How can a small protein hold on to a surface where greasy side chains lie among charged ones? Covering hydrocarbon releases ordered water, but covering a charge is costly unless a partner is supplied. A largely helical site on an SCP2 domain-containing protein from Aeribacillus poses this problem. All binding effects described here come from structure prediction, as do the contacts, and none from experiment.

The target sequence is: MFDFLLEKANDHHFLKPLFPARPMFIAFEFGQSIYCYQLDLEGLRRVDGNIESIDVKIIGNEEQMEELITGQLKLQQLMKLKAVKVEGRFRDILRLESVLSLLA

The starting design, an 87-residue minibinder, is: NKEEEELEVEKEFGKILDTLKEVAKMIEKGKYSKKARKLLYKAIRLALKFAKKGVEDIYDISKLSIKAILNFIKSKGFDVSEIEKLV

A model of the two together, with the target as the first chain:
């Protein structure tokens, strides 16, 4: 699931305008698992779960995470359906939604 | 009504992303057509509405998303100079 996202994000240089100069930390939480990522000018990469400051956290189930990452549903649609819970600053959430949407 | 305006802004942002995804699919097939250019102008016009409304975060991210797609088009060897000056 997430290996696909990393490969796409790092192979697609055209997304660089959306990559933040200051690192943005993203957590996907489903079941008892937490997957943490760092997005910056170098791209997207997985990081250890020892990050104390998460900029955007998305909480849902495995099916919902797959739908989001594959672009089947937008983050905004999942939030409206109450299928996921999203925590973070509005600007960071918009940036993440754009990256995920344009990668798919 | 503030809540309705926020929903409308979020809906319009979604339209920009949908439009840009449609353009990206056409460019993946090597088609920088008249339709693709029309869709890019549509995305720009929608983004400019955010500037008039003073919703800076959405305007900024919309511009960055459009620039990303322009970079994709350039990476496929197409000239985007006419549209790029609008962003």
């Amino acid at each position: 699931m997430f290996d696909f996202l990393l490969e796409k994000a790092n192979d697609h240089h055209f997304l660089k305008p959306l990559f933040p100069a200051r690192p943005m930390f993203i957590a996907f939480e489903f079941g008892q698992s937490i997957y943490c990522y760092q997005l910056d000018l170098e791209g997207l990469r997985r990081v250890d779960g020892n990050i104390e400051s998460i900029d955007v956290k998305i909480i849902g189930n495995e099916e919902q995470m797959e739908e989001l990452i594959t672009g089947q549903l937008k983050l905004q649609q999942l939030m409206k359906l109450k299928a996921v819970k999203v925590e973070g600053r509005f600007r960071d959430i918009l940036r993440l939604e754009s990256v995920l949407s344009l990668l798919a | 009504n503030k809540e309705e305006e926020e929903l409308e802004v979020e809906k319009e942002f979604g339209k920009i992303l949908d439009t840009l995804k449609e353009v990206a699919k056409m460019i993946e097939k090597g088609k920088y057509s008249k339709k693709a250019r029309k869709l890019l102008y549509k995305a720009i016009r929608l983004a400019l509405k955010f500037a008039k409304k003073g919703v800076e975060d959405i305007y900024d991210i919309s511009k960055l998303s459009i620039k990303a797609i322009l970079n994709f088009i350039k990476s496929k060897g197409f000239d985007v100079s006419e549209i790029e000056k609008l962003v």

The binder meets the target with its first and third helices. Each step makes mutations in the running best, initially this starting design, and they are carried forward only if the variant outperforms it.

Asp18 to Leu in the first helix, with Asn71 to Ile in the third, leaves predicted affinity about the same. Leu18 still lies against the target's Lys74 but gives up the salt bridge, while Ile71 keeps the contact with target Phe14 and adds Pro17. The loss and the gain may cancel, or both may be minor.

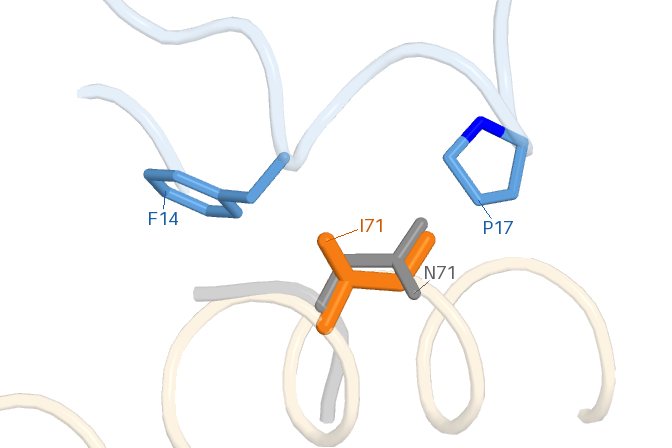
Asn71 to Ile, with the old side chain gray, the new one orange, and target Phe14 and Pro17 blue. In every panel, a dashed line is a polar contact in that particular model; only those that persist from model to model count as bonds in the text.

Changing Tyr41 to Lys and Ile61 to Met makes no clear difference in silico. Position 41, in the second helix, has no lasting contact with the target in either form. In the third helix, Met61 meets target Arg91, Leu94 and Arg95 as isoleucine does, suggesting that a flexible nonpolar chain of similar volume serves equally well.

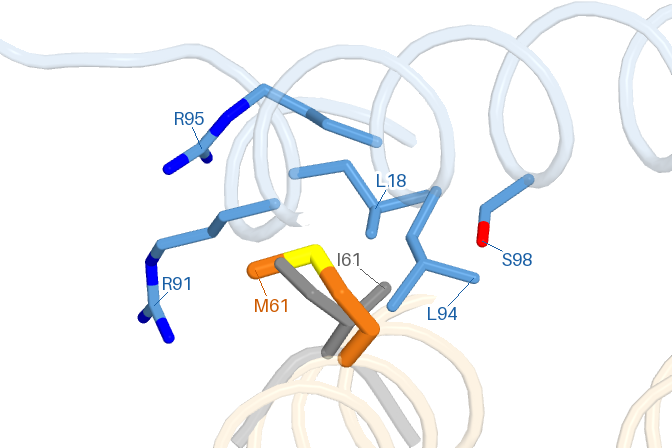
Ile61 to Met among target Leu18, Arg91, Leu94, Arg95 and Ser98.

With Leu17 to Thr and Leu64 to Val, the design is predicted to bind more weakly. Leu17, in the first helix, rests on target Glu97 and Ser98, whereas the shorter, more polar threonine only grazes the surface. Val64, in the third helix, retains target Pro17 and Leu18. Lost packing at position 17 is the visible explanation, though the smaller valine may contribute.

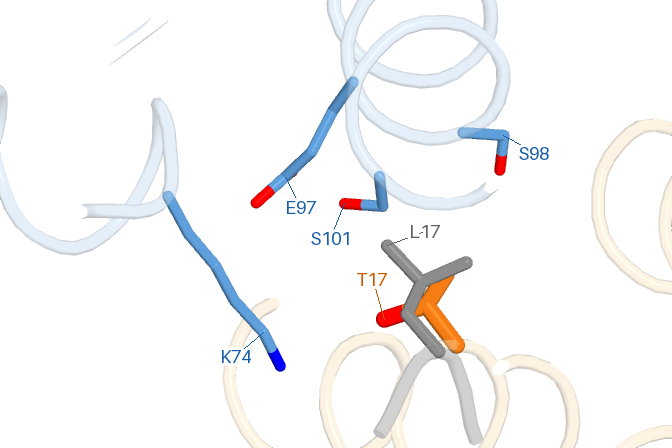
Leu17 to Thr near target Lys74, Glu97, Ser98 and Ser101.

Asp57 to His and Ile69 to Val, both in the third helix, are expected to reduce affinity. Histidine stays against the target's Arg91 but, lacking a negative charge, loses the salt bridge. Position 69 only brushes target Leu102 before and after, so the broken ion pair is the likelier cause.

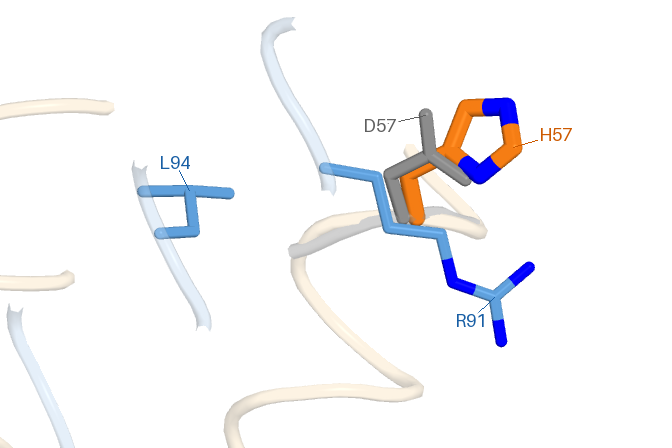
Asp57 to His beside target Arg91 and Leu94.

A step combining Leu17 to Arg with Ile61 to Tyr is predicted to bind far more weakly. The original side chains cover target Glu97 and Ser98, and Arg91, Leu94 and Arg95, respectively. The variant cannot be placed reliably on the target, so its contacts are unknown. A long cation and a bulky ring may be too much for the middle of the interface to accommodate.

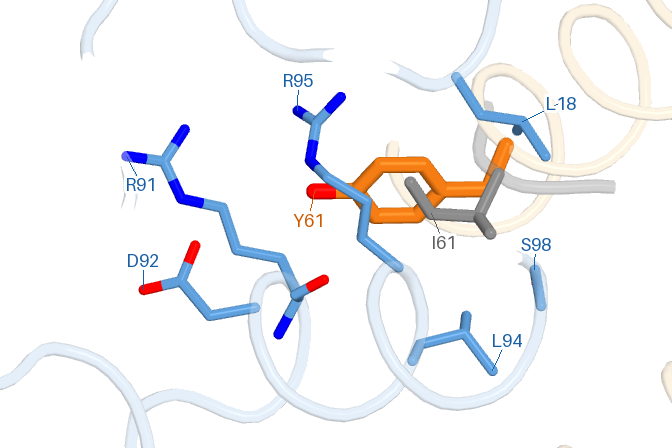
Ile61 to Tyr, shown with target residues including Arg91, Leu94 and Arg95.

Asp60 to Trp and Leu64 to Ile, in the third helix, leave modelled binding essentially unchanged. Tryptophan trades a salt bridge with target Arg91 for packing against both Arg91 and Arg95, while Ile64 keeps target Leu18 and loses Pro17. Several neighbouring contacts shift too. Aromatic rings associate well with arginine, which may compensate for the missing charge.

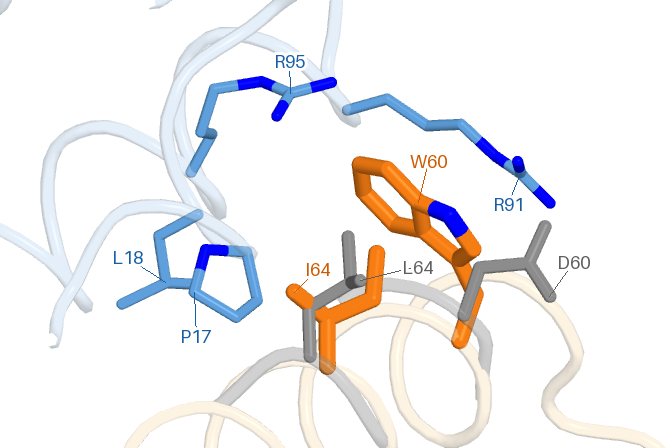
Leu64 to Ile and Asp60 to Trp with target Pro17, Leu18, Arg91 and Arg95.

The variant carrying Lys67 to Met and Asn71 to Trp roughly matches the running best in silico. Both positions lie late in the third helix. Methionine touches the target's Pro17 as lysine does, and tryptophan extends from target Phe14 to Pro17. Extra nonpolar surface at this edge seems to earn little.

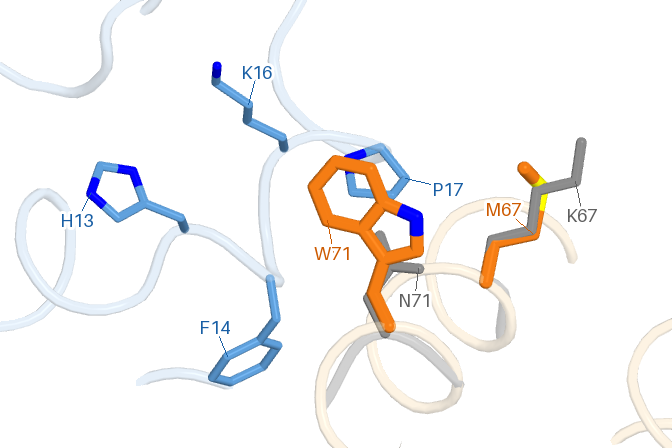
Asn71 to Trp and Lys67 to Met near target His13, Phe14, Lys16 and Pro17.

Mutating Ile61 to Phe and Ser65 to Leu is expected to reduce affinity. The ring leaves target Arg91 and Leu94 for Leu18 and Ser98, keeping Arg95. Leu65 also meets target Leu18 but cannot make serine's hydrogen bond to Ser98. The first helix gains contact with target Phe90 while binder Ile58 loses its packing, so the added bulk appears to reseat the binder as well as removing a polar bond.

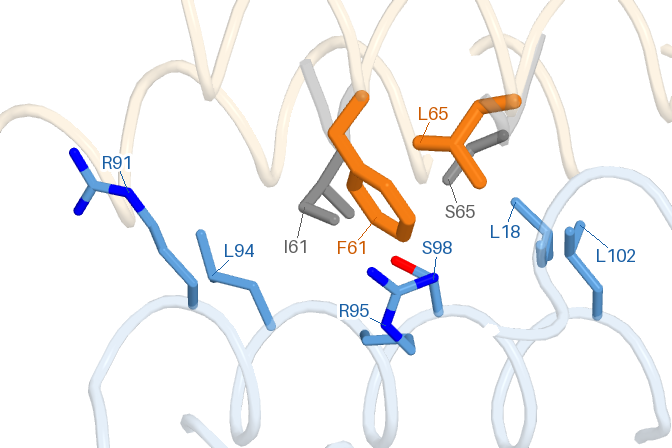
Ile61 to Phe and Ser65 to Leu with target residues including Leu18, Leu94, Arg95 and Ser98.

Asp18 to Glu, paired with Asp57 to Leu, underperforms in silico. Glutamate preserves the salt bridge to target Lys74. Leucine reaches target Phe90 and stays against Arg91, but forfeits the ion pair. Both variants that replace Asp57 thus fare worse, which suggests that its charge matters, although neither tests it alone.

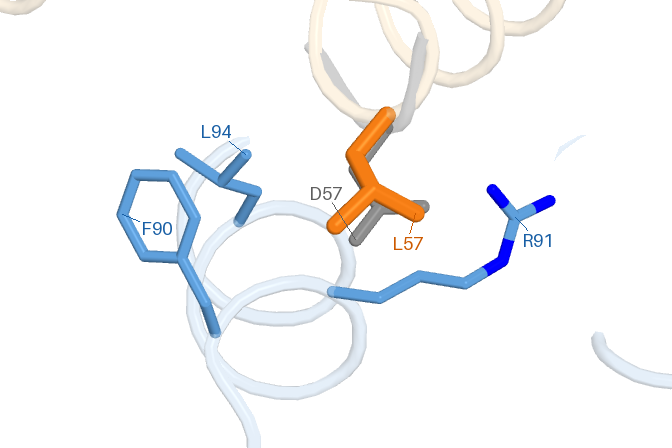
Asp57 to Leu beside target Phe90, Arg91 and Leu94.

Weaker binding is predicted for Phe13 to Leu, in the first helix, together with Leu64 to Val. Each smaller residue keeps its target partners, Leu94 for position 13 and Pro17 and Leu18 for position 64. Elsewhere, binder Ser65 loses its hydrogen bond, and binder Glu10 comes to lie on target Leu94, close to the like charge of Glu97. These indirect changes may explain the decline.

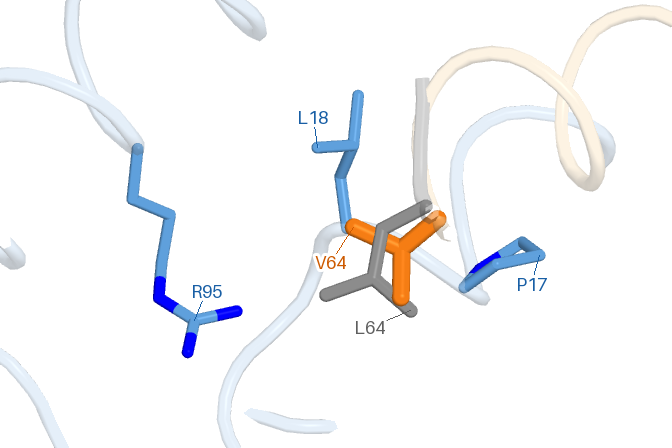
Leu64 to Val near target Pro17, Leu18 and Arg95.

Lys67 to Met with Asn71 to Asp has no appreciable effect on predicted affinity. Met67 maintains the contact with target Pro17, while Asp71 lets the packing on target Phe14 dwindle to a glancing touch. Position 71 seems as indifferent to losing contact as to gaining it.

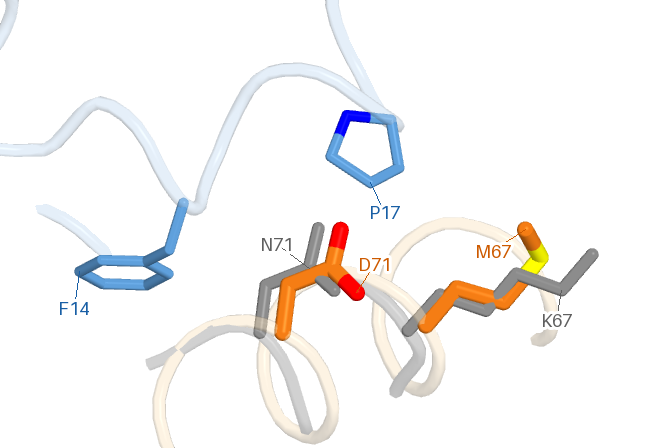
Asn71 to Asp and Lys67 to Met beside target Phe14 and Pro17.

With Glu10 to Leu and Phe13 to Leu, the design is predicted to bind more tightly and becomes the running best. Glu10 hardly reaches target Gln76, whereas Leu10 settles among Gln76, Met79, Phe90, Ile93, Leu94 and Glu97. Leu13 stays on target Leu94. Binder Glu6 and Val9 now meet target Phe90, and binder Leu7 meets Met79, although the binder's Ile58 and Lys21 lose contacts. A mostly hydrophobic pocket bordered by an acid should suit leucine better than glutamate. Since Leu13 also appears in a weaker variant, position 10 is the probable source of the gain, but it is not tested separately.

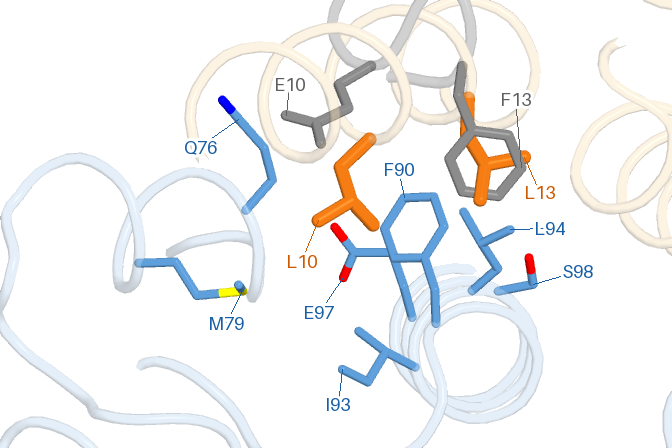
Glu10 to Leu and Phe13 to Leu with target residues including Gln76, Met79, Phe90, Ile93, Leu94 and Glu97.

Asp60 to Tyr and Asn71 to Trp give about the same computed binding as the new running best. Tyrosine lies against target Arg91 without the salt bridge, and Trp71 contacts target Lys16 and Pro17 in place of Phe14. Again an aromatic ring appears an acceptable substitute for the acid at position 60.

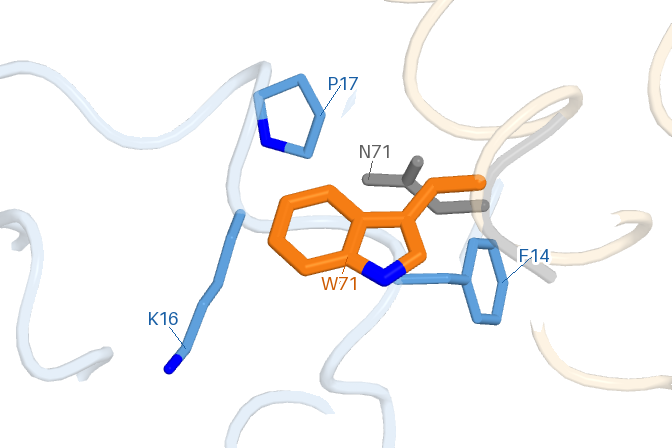
Asn71 to Trp near target Phe14, Lys16 and Pro17.

The combination of Leu10 to Phe and Leu13 to Ser underperforms in silico. Phenylalanine keeps all of leucine's partners and adds a backbone hydrogen bond to target Gln76, but serine scarcely reaches target Leu94. Binder Leu17 also loses target Ser101 and Leu102, while binder Lys21 and Ile58 regain contacts. The cost could come from the lost nonpolar side chain at position 13, from the larger ring displacing the helix, or from both.

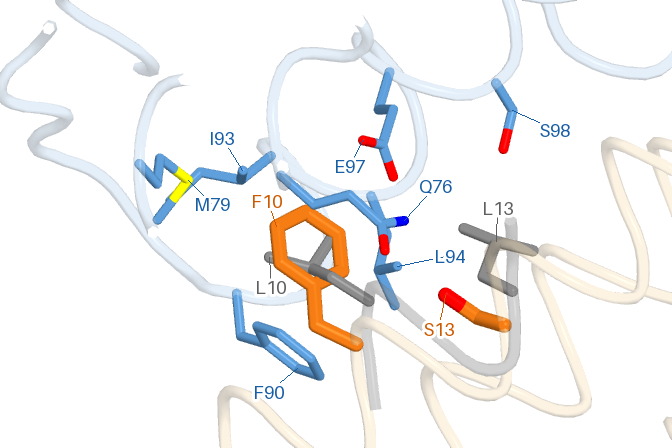
Leu10 to Phe and Leu13 to Ser with target residues including Gln76, Met79, Phe90 and Leu94.

Predicted affinity holds steady after Val9 to Met and Ile69 to Val. Methionine takes over valine's contact with target Phe90. Val69 largely withdraws from target Leu102, which Ile69 contacts in the running best, and binder Ile58 regains target Leu94. This tolerance of Val69 supports the idea that His57 is the burden in their earlier pairing.

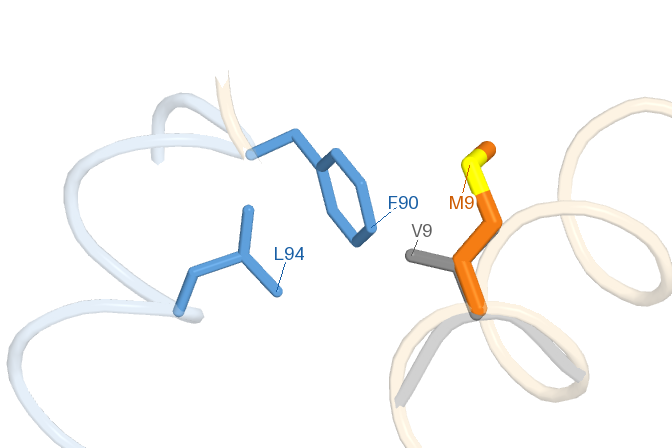
Val9 to Met beside target Phe90 and Leu94.

Leu10 to Gln and Lys21 to Tyr, both in the first helix, are expected to reduce affinity. Glutamine forms a hydrogen bond to target Glu97 but loses Met79, Phe90 and Ile93. Tyrosine lies on target Ala104, which lysine only skims. Neither new interaction apparently repays the lost hydrophobic packing.

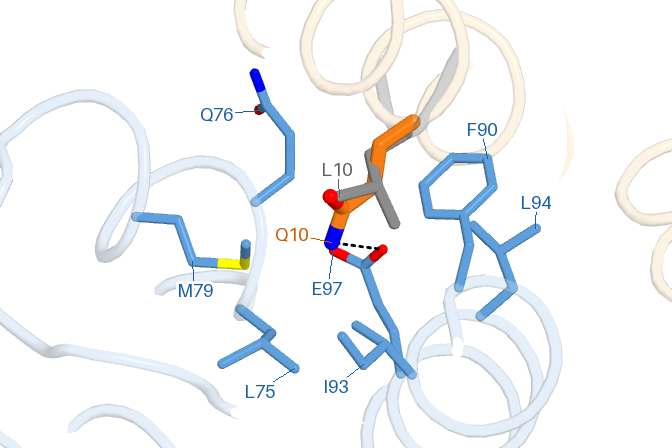
Leu10 to Gln with target residues including Gln76, Met79, Phe90, Ile93 and Glu97.

Asn1 to Ser, together with Ile58 to Met, outperforms the running best in silico, and both mutations are carried forward. Position 1, at the tip of the chain, makes no persistent target contact either way. In the third helix, Met58 rests on target Leu94, which isoleucine only just reaches. An unbranched chain may fit there more easily, though an effect of Ser1 cannot be excluded.

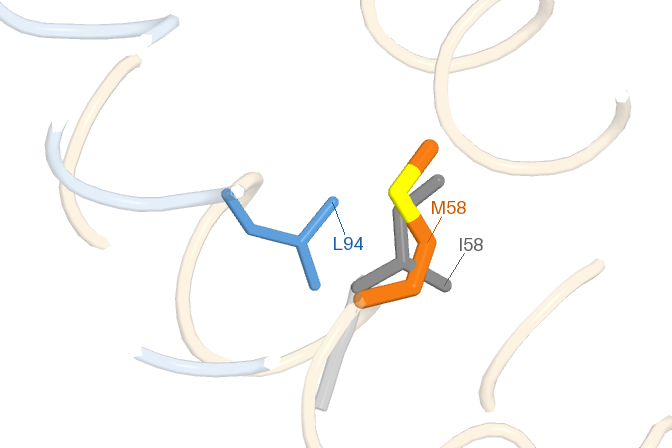
Ile58 to Met beside target Leu94.

Val9 to Ile and Met58 to Ala are expected to enhance affinity, and both are kept. Ile9 remains on target Phe90 and Ala58 on target Leu94, while binder Leu13 and Asp60 lose some packing, so the contacts do not explain the gain. Isoleucine may cover the ring more fully. Alanine, like methionine, also favors a helix more than isoleucine does, and length at position 58 appears unnecessary.

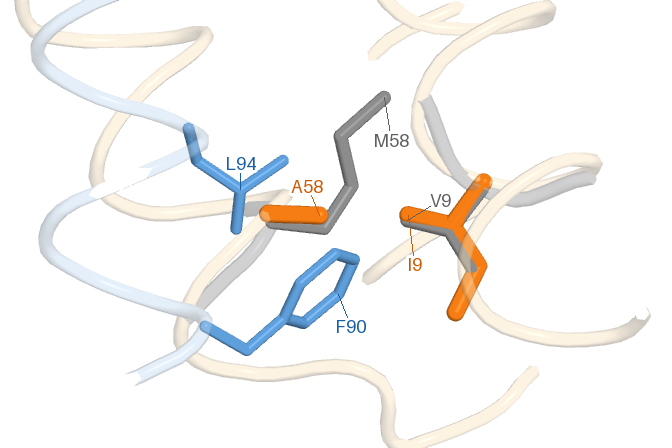
Val9 to Ile and Met58 to Ala with target Phe90 and Leu94.

This variant is the best overall, differing from the start by Ser1, Ile9, Leu10, Leu13 and Ala58. It is predicted to bind far more tightly than the starting design, and its interface is modelled with confidence.

Its sequence is: SKEEEELEILKELGKILDTLKEVAKMIEKGKYSKKARKLLYKAIRLALKFAKKGVEDAYDISKLSIKAILNFIKSKGFDVSEIEKLV

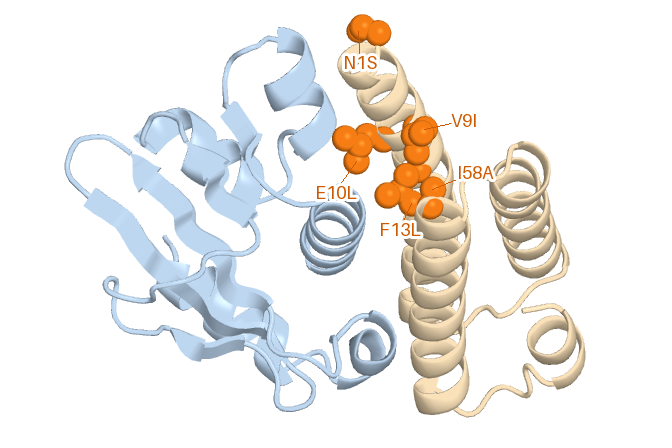
The whole final complex, with the target pale blue, the binder pale orange, and side chains that differ from the start as orange spheres.

The predictions favor a binder that lays an aliphatic ridge along this target and pairs the charges beside it. On the first helix, that means leucine at position 10 in the pocket formed by target Met79, Phe90, Ile93 and Leu94, supported by Ile9, Leu13 and Leu17. On the third, it means an acid at 57 for target Arg91, isoleucine or methionine at 61, leucine or isoleucine at 64, and serine at 65 to bond with target Ser98. Alanine suffices at 58. Binder Ala68 and Phe72 cover target Phe14 but are never varied. The salt bridges from positions 18 and 60 appear replaceable, and positions 67 and 71 accept changes without benefit.

Because the mutations come in pairs, the cautions are inferences. The predictions disfavor polar residues at 10, 13 and 17, aromatic rings at 61, valine at 64, bulk at 65 and loss of the charge at 57.